User: How does a binder grip a site where exposed leucines and aromatic rings lie among lysine and arginine side chains? The target is a bacterial PARP catalytic domain-containing protein, and the binder is a 91-residue helical minibinder.

Target: MIAFHGTDRTSASNIVGTPSNIDVKRGGGELGRGFYLGENIALAASLSRGKFGTNGVVIKFDIDDSAYVSLNTKVLNRRQYVYRLWQSLITRSRAFQHLFNVDVVCAPFATIDFSYQYKFESQNAQSTLNNNSIKQIL

Starting binder: MTKREAREMIREFREELVEMRANVARKRAEVLERGGEEMEEDLADVDDMEEFLREFEEDLREYEEEVENFEGSEDEEADFDFFAFRERRRQ

The two are predicted to dock like this:
Amino acid sequence: MIAFHGTDRTSASNIVGTPSNIDVKRGGGELGRGFYLGENIALAASLSRGKFGTNGVVIKFDIDDSAYVSLNTKVLNRRQYVYRLWQSLITRSRAFQHLFNVDVVCAPFATIDFSYQYKFESQNAQSTLNNNSIKQIL
Amino acid sequence: MTKREAREMIREFREELVEMRANVARKRAEVLERGGEEMEEDLADVDDMEEFLREFEEDLREYEEEVENFEGSEDEEADFDFFAFRERRRQ
């Protein structure tokens, strides 16, 4: 399974290093705390440049298919209203924690054309990212 | 949006609310088991989430009444924007 992560060069060096040390408890995004990948490389590049300028880079994740398929995934409805409901619940609390009780949440972006993002939120998901994926700075 | 689509959305919201209530309840249990100095603040956060769910269910019930009282065809386009409905409800 191929997906992309846009970040700054320093964070990227840490993520692709050995050992890989992704921490799903430290990240954040539209669906709360977690580590986020997107399916669209151009979007990841655009977001990383918007946020970090010339220091923005994109990491390609090649996640072992068997490892990914074994993860428990919640797919949010393509209709944005269910996505907005979950986002509203998550942002009501200062403890923006892992409320979905799954390994991965797959959902569309709130403001972008049909493109999916993947939030990795469990310890199993973290282990898959760190131990069962090839990571390459593009 | 049609009346048929609004009914389907209401059904989907209710299904999600079941899962959301279960997850918030699990979070409350985790906070109570962990205890510690942050427990009171964390319980207040859980209380806020539970209040959100109660408010949303009430809003959803009222919205459903409005959808069901619509006299047009089930496939006729109408103004069934749920989030706009919630905003109007505050006034």
């Amino acid at each position: 399974m191929i997906a992309f992560h846009g970040t700054d060069r320093t964070s990227a060096s840490n993520i692709v290093g050995t050992p890989s040390n992704i921490d799903v408890k430290r990240g954040g995004g539209e669906l709360g705390r977690g580590f986020y990948l997107g399916e669209n490389i151009a979007l990841a590049a655009s977001l990383s440049r918007g946020k970090f300028g010339t220091n923005g880079v994109v990491i390609k994740f090649d996640i072992d298919d068997s490892a990914y398929v074994s993860l428990n995934t919640k797919v949010l409805n393509r209709r944005q209203y269910v996505y907005r409901l979950w986002q509203s619940l998550i942002t009501r609390s200062r403890a923006f924690q892992h409320l979905f009780n799954v390994d991965v949440v797959c959902a569309p972006f709130a403001t972008i054309d049909f493109s999916y993002q993947y939030k990795f939120e469990s310890q199993n998901a973290q282990s898959t990212l760190n131990n069962n994926s090839i990571k390459q700075i593009l | 949006m049609t009346k048929r689509e609004a009914r389907e959305m209401i059904r989907e919201f209710r299904e999600e609310l079941v899962e959301m209530r279960a997850n918030v309840a699990r979070k409350r249990a985790e906070v109570l088991e962990r205890g510690g100095e942050e427990m009171e603040e964390d319980l207040a956060d859980v209380d806020d989430m539970e209040e959100f769910l109660r408010e949303f269910e009430e809003d959803l019930r009222e919205y459903e009444e409005e959808v069901e009282n619509f006299e047009g065809s089930e496939d006729e386009e109408a103004d069934f924007d749920f989030f706009a409905f919630r905003e109007r409800r505050r006034q």

Advisor: It has to cover the greasy surface while giving the polar rim suitable partners. The binder's first two helices lie across the target helix bearing Y81, L85, W86 and L89, and reach the loop around L99. All structures here, and all verdicts on whether binding rises, falls or holds, are computed rather than measured.

User: In the first round, does the binder with M9→E/K27→I/F52→M bind more tightly than the starting design?

Advisor: No, predicted binding is weaker. Originally, M9 touches target Y81, K27 touches target L99, and F52 covers target L85, S88, L89 and R92. The variant has no reliable placement, so the cause is unclear.

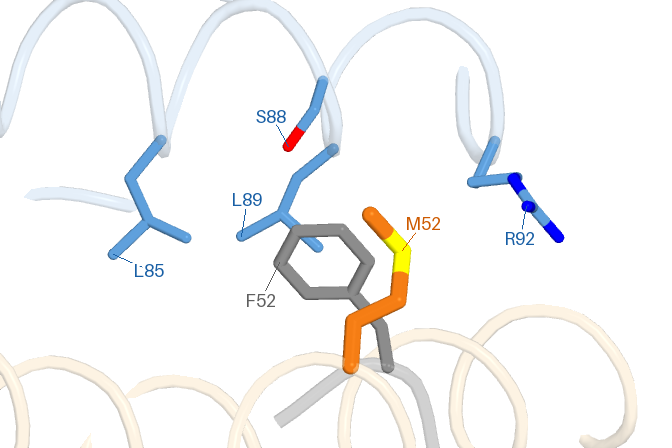
F52→M beside target L85, S88, L89 and R92, with the old side chain gray, the new one orange and target residues blue. Only one of the repeated predictions is pictured each time, with dashes for its possible hydrogen bonds; the text counts only contacts that most of the models share.

User: Would E16→I/M20→F be considered affinity-maturing?

Advisor: No, it is predicted to erode affinity. E16 forms a salt bridge with target K74 and a hydrogen bond to target W86, and isoleucine can make neither. M20 nestles among target L85, W86 and L89, where a rigid ring may fit poorly. With no dependable model of the variant, both explanations are tentative.

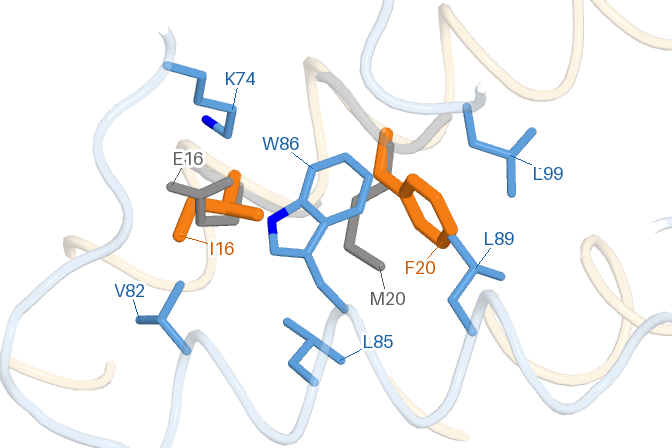
E16→I/M20→F laid onto the earlier pose, near target K74, W86 and L89.

User: How does F13→Y/E41→I change affinity?

Advisor: It is predicted to leave it about unchanged. Tyrosine keeps the phenylalanine's contacts with target Y81 and L85 and adds a hydrogen bond to the Y81 backbone, while E12 loses one to target N77. Position 41 makes no lasting contact either way. The starting design stays.

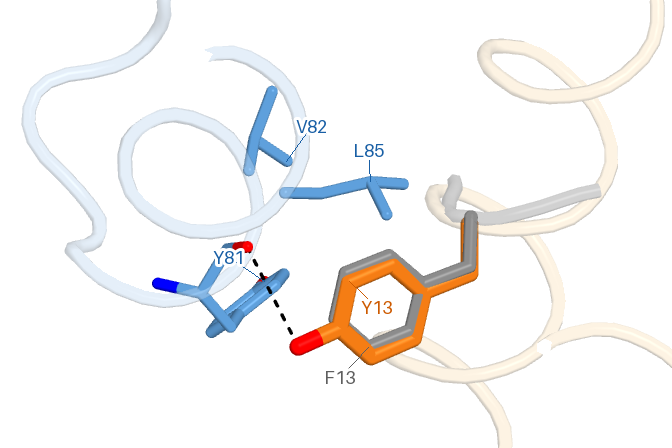
F13→Y beside target Y81, V82 and L85.

User: Does F13→I bind more tightly?

Advisor: Yes, in the prediction, and it becomes the running best. Isoleucine keeps target Y81, while binder L17 picks up target L85. A compact hydrophobic side chain may let the helix settle better, despite the loss of E12's bond to target N77 and E55's salt bridge to target R92.

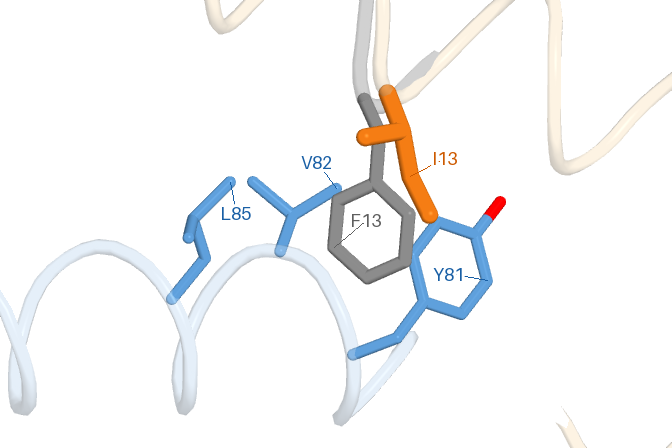
F13→I beside target Y81, V82 and L85.

User: Would E16→K/F52→R mature affinity?

Advisor: No, computed affinity drops sharply, and no convincing complex emerges. Lysine replaces the partner of target K74 with a like charge, and arginine brings charge to the leucine patch beside target R92. Either could be repelled.

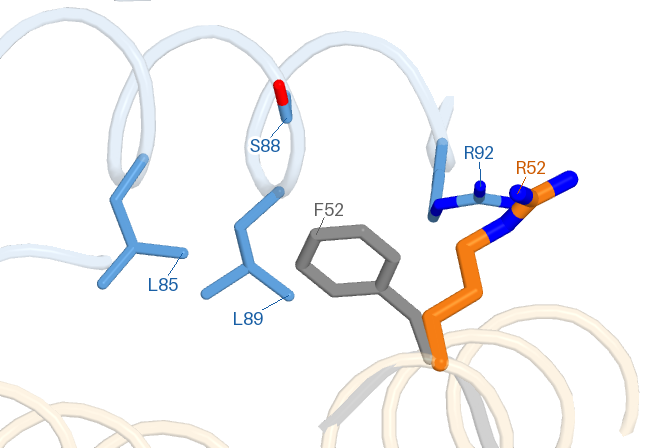
F52→R laid onto the earlier pose, near target L85, L89 and R92.

User: What does N23→T do to affinity?

Advisor: It is expected to lower it. N23 hydrogen-bonds to the backbone of target L99 and F100. The shorter, branched threonine probably cannot reproduce those bonds, though the variant's placement is uncertain.

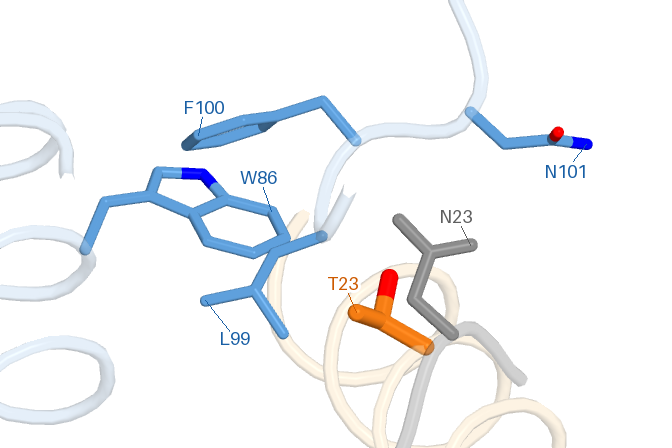
N23→T near target W86, L99 and F100.

User: Is M9→E/D48→E a tighter binder than the running best?

Advisor: No, modelled binding is weaker, with no trustworthy pose. A charge replaces the methionine against target Y81, and lengthening D48 may disturb its salt bridge to target R92. M9→E has now featured in two setbacks, but never alone.

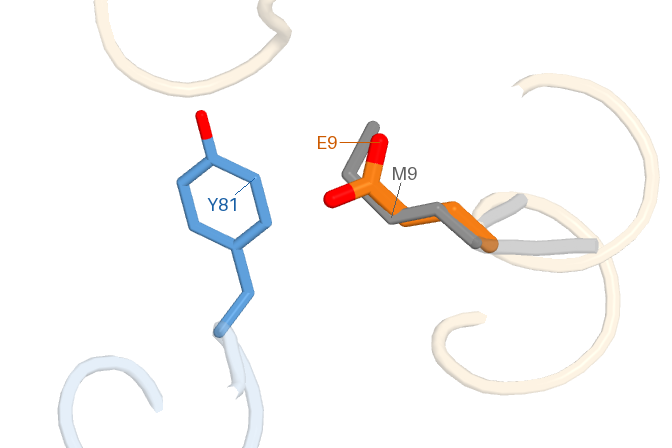
M9→E beside target Y81.

User: Is K27→I/F52→L an affinity-maturing change?

Advisor: Yes, it is predicted to mature affinity, and both substitutions carry forward. Position 27 trades a hydrogen bond to the backbone of target Q97 for hydrophobic contact with target F96 and L99. L52 keeps target S88, L89 and R92 but gives up L85, and binder F56 gains target S88. K27→I also appeared in the first round, so its effect evidently depends on what accompanies it, or is outweighed by it.

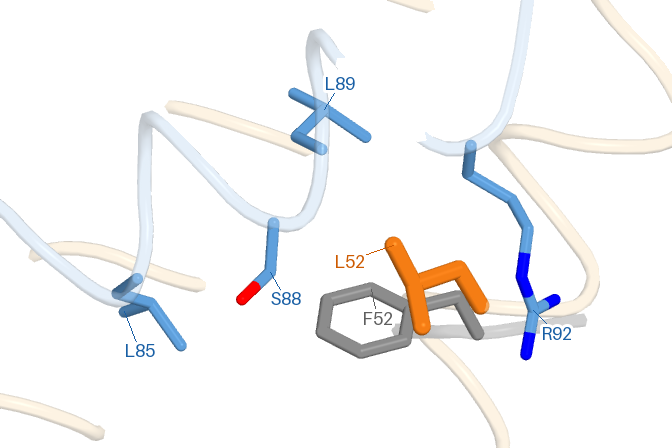
F52→L beside target L85, S88, L89 and R92.

User: How does I13→D/V24→L affect affinity?

Advisor: The prediction is lower, and the binder shifts. Aspartate hydrogen-bonds to the backbone of target Y81 and V82 but leaves L85, while position 24 moves from target L89 to F96. E12 loses target Y81, and E16 loses its bond to target W86. The new bonds apparently do not repay these losses.

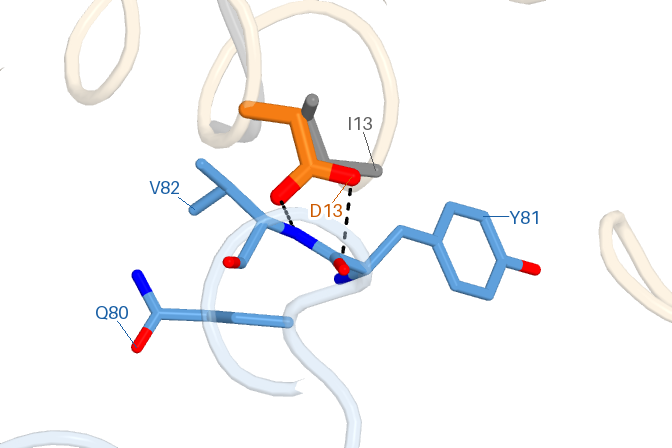
I13→D near target Q80, Y81 and V82, with the old binder laid onto the new pose.

User: Does E12→D/R26→Q tighten binding?

Advisor: No, predicted binding is much weaker. The shorter D12 keeps target Y81 but loses the salt bridge to target R79. Position 26 swaps a hydrogen bond to the backbone of target H98 for one to N101. Binder I27, D45 and M49 also lose contacts at target L99 or F96, suggesting a looser grip on the loop.

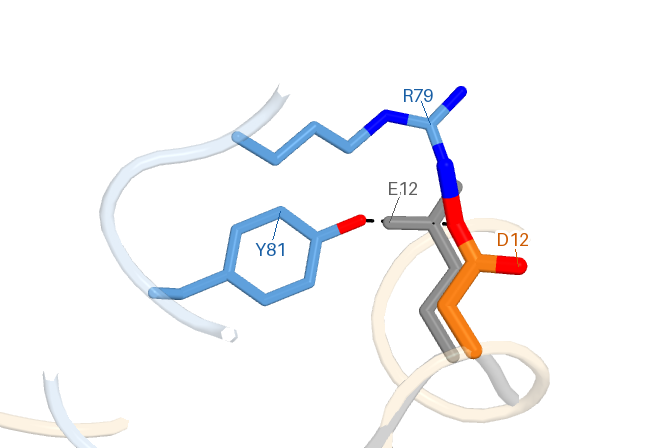
E12→D beside target R79 and Y81.

User: Would F56→N count as maturing?

Advisor: No, computed affinity erodes. Asparagine still touches target L85 but no longer S88, while L52 loses target R92 and L53 loses target L89. The large ring probably supports this whole stretch of the second helix.

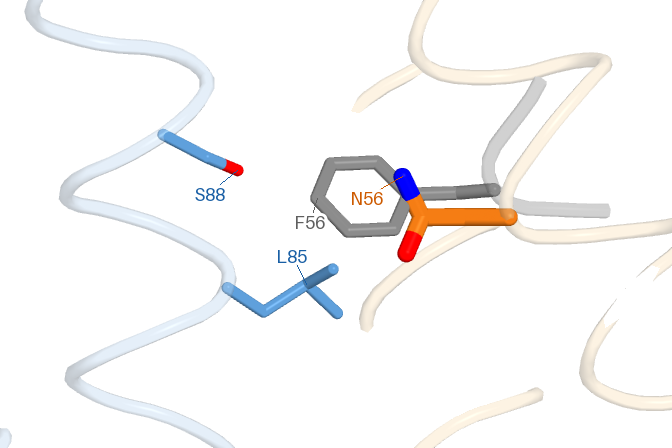
F56→N beside target L85 and S88.

User: How does I13→G/E16→D change affinity?

Advisor: It is predicted to lower it greatly, and the pose is unresolved. Glycine removes the side chain covering target Y81 and L85 and tends to destabilize helices. Aspartate keeps the charge at 16 but may be too short to engage both target K74 and W86.

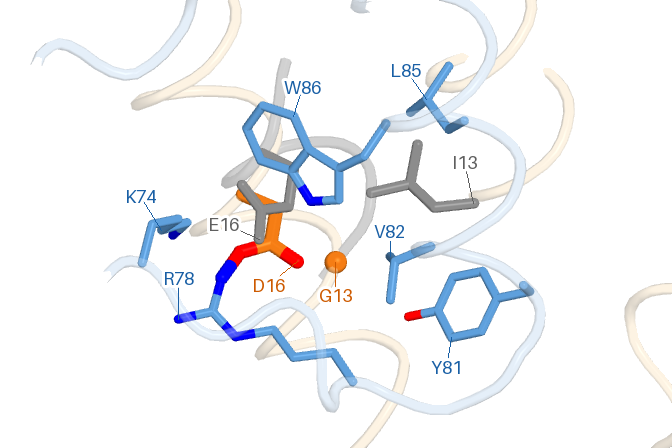
I13→G/E16→D near target K74, Y81, L85 and W86.

User: Does D42→V/D45→Y/F56→Y bind more tightly?

Advisor: No, modelled binding is far weaker. D42 and D45 border target F96, and D45 pairs with target R94, a salt bridge tyrosine cannot make. Y56 also adds a hydroxyl near target L85 and S88. Without a reliable structure, no single cause stands out.

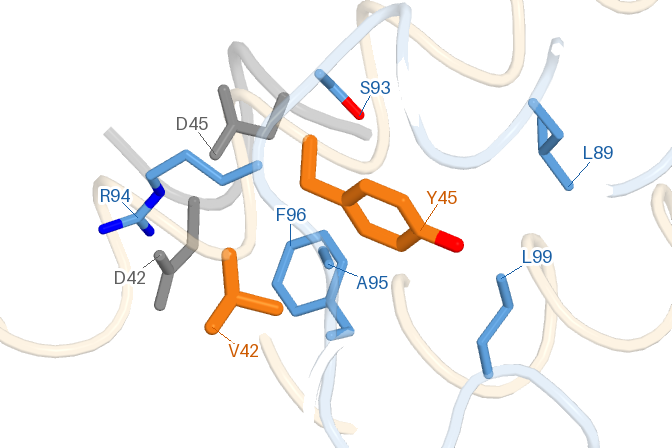
D42→V/D45→Y laid onto the earlier pose, near target R94, A95 and F96.

User: Would F85→L/R90→H mature affinity?

Advisor: Yes, predicted affinity improves, making this the running best. Both positions are in the binder's third helix, and neither steadily touches the target before or after, so contacts do not explain the gain.

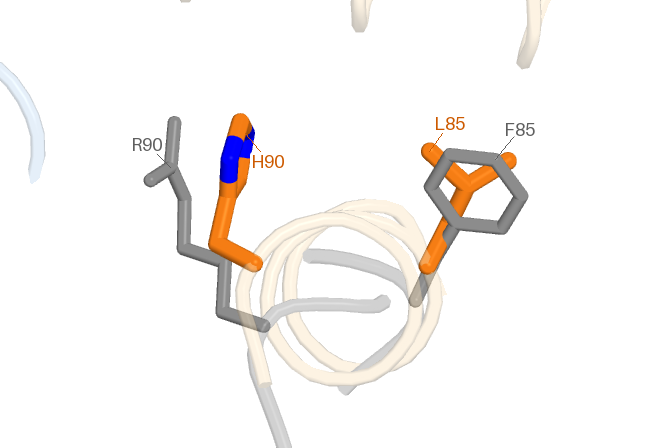
F85→L/R90→H, with no target residue close enough to be drawn.

User: What does E16→M do to affinity?

Advisor: It is expected to lower it sharply, with no credible pose. Methionine could still lie against target V82 and W86, but it offers neither the salt bridge to K74 nor the hydrogen bond to W86. This lone substitution suggests that the carboxylate matters, consistent with the isoleucine and lysine variants, while the aspartate variant hints that reach matters too.

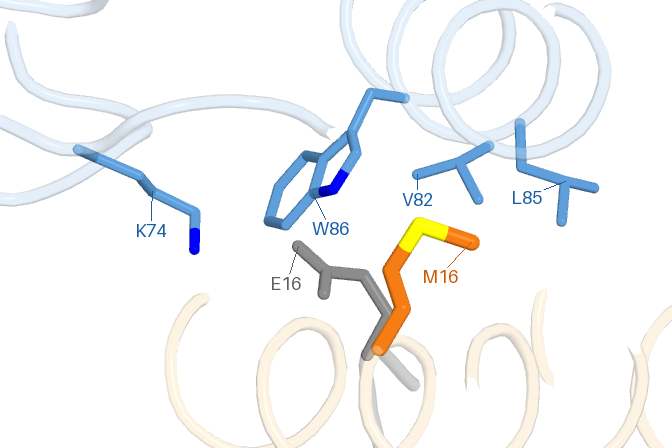
E16→M near target K74, V82 and W86.

User: Does E8→T/R26→K/D45→E bind more tightly than the running best?

Advisor: Yes, by the prediction, and all three carry forward. E45 exchanges the salt bridge to target R94 for hydrogen bonds to the backbone of R94 and A95. K26 hydrogen-bonds to target N101 instead of H98, and T8 gives up a marginal contact with target R79. I27 gains target H98, although binder R86 now sits near the like-charged target R92. A better fit to the loop is plausible, but the credit cannot be divided.

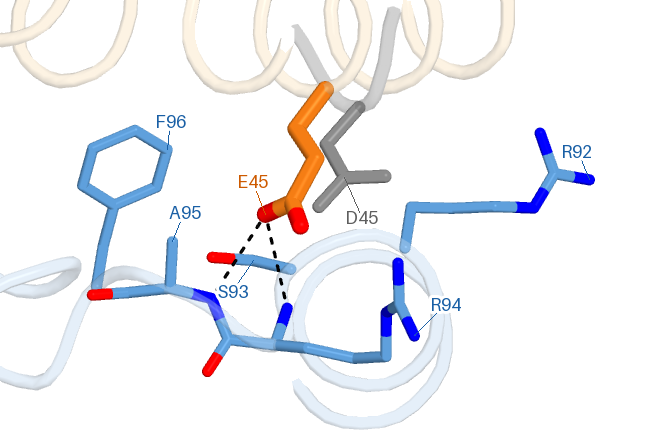
D45→E near target S93, R94, A95 and F96.

User: Is M49→Q/D79→E affinity-maturing?

Advisor: No, it erodes predicted affinity. M49 reaches target L89, R92, S93, F96 and L99, whereas glutamine keeps only L89 and a hydrogen bond to S93. I27 also loses target H98. Binder position 79 makes no lasting contact, so lost hydrophobic filling is the likelier cause.

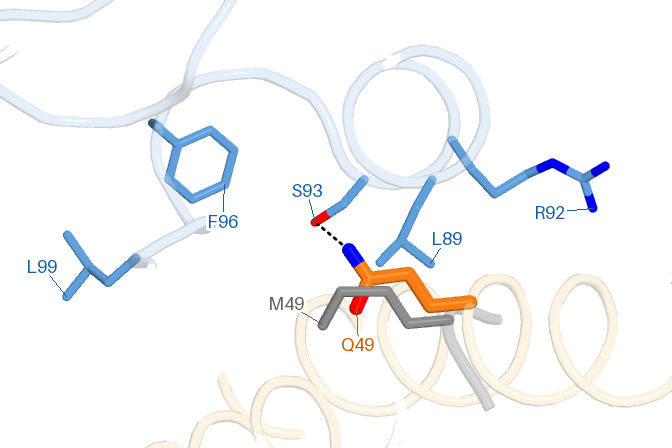
M49→Q among target L89, S93, F96 and L99.

User: How does E45→D/M49→Q change affinity?

Advisor: The prediction is again lower. D45 trades its backbone bonds for a salt bridge to target R94, which binder E41 and D42 also engage. Yet Q49 again loses target F96 and L99, and N23, K26 and I27 each lose a loop contact. The extra charge pairs apparently do not compensate.

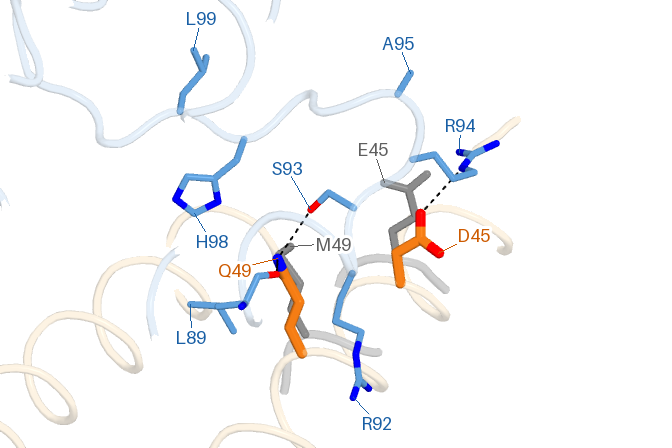
E45→D/M49→Q near target L89, S93, R94 and L99.

User: Which design is best overall, and what does this target want?

Advisor: The best carries E8→T/F13→I/R26→K/K27→I/D45→E/F52→L/F85→L/R90→H. It is predicted to bind far better than the start, with a confidently modelled interface.

Final binder: MTKREARTMIREIREELVEMRANVAKIRAEVLERGGEEMEEDLAEVDDMEELLREFEEDLREYEEEVENFEGSEDEEADFDFFALRERRHQ

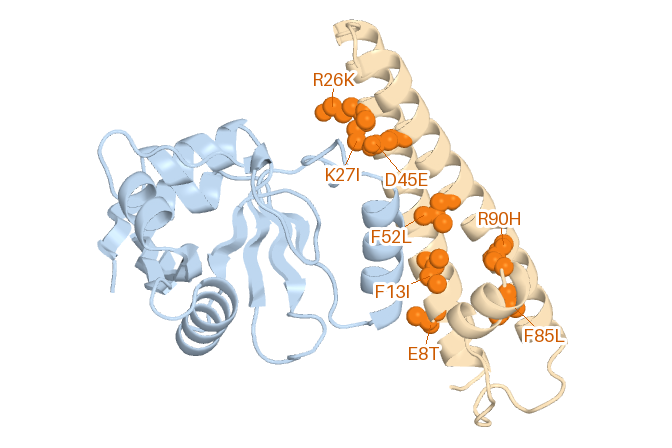
The final complex, with the target pale blue, the binder pale orange and side chains that differ from the start as orange spheres.

The predictions favor a continuous hydrophobic face. Binder M9, I13, M20, L52 and F56 cover the target helix from Y81 to L89, while I27 and M49 engage target F96 and L99. Isoleucine does better than an aromatic ring at 13, and phenylalanine better than asparagine at 56.

Around that face, they favor polar side chains with the right reach: E16 for target K74 and W86, and N23 for the backbone of target L99 and F100. E12 for target R79, K26 for target N101 and E45 for the loop backbone have support only from combined substitutions.

They disfavor removing or reversing the charge at 16, shortening the interface glutamates, and putting polar or charged groups on the hydrophobic face, even where these gain a hydrogen bond.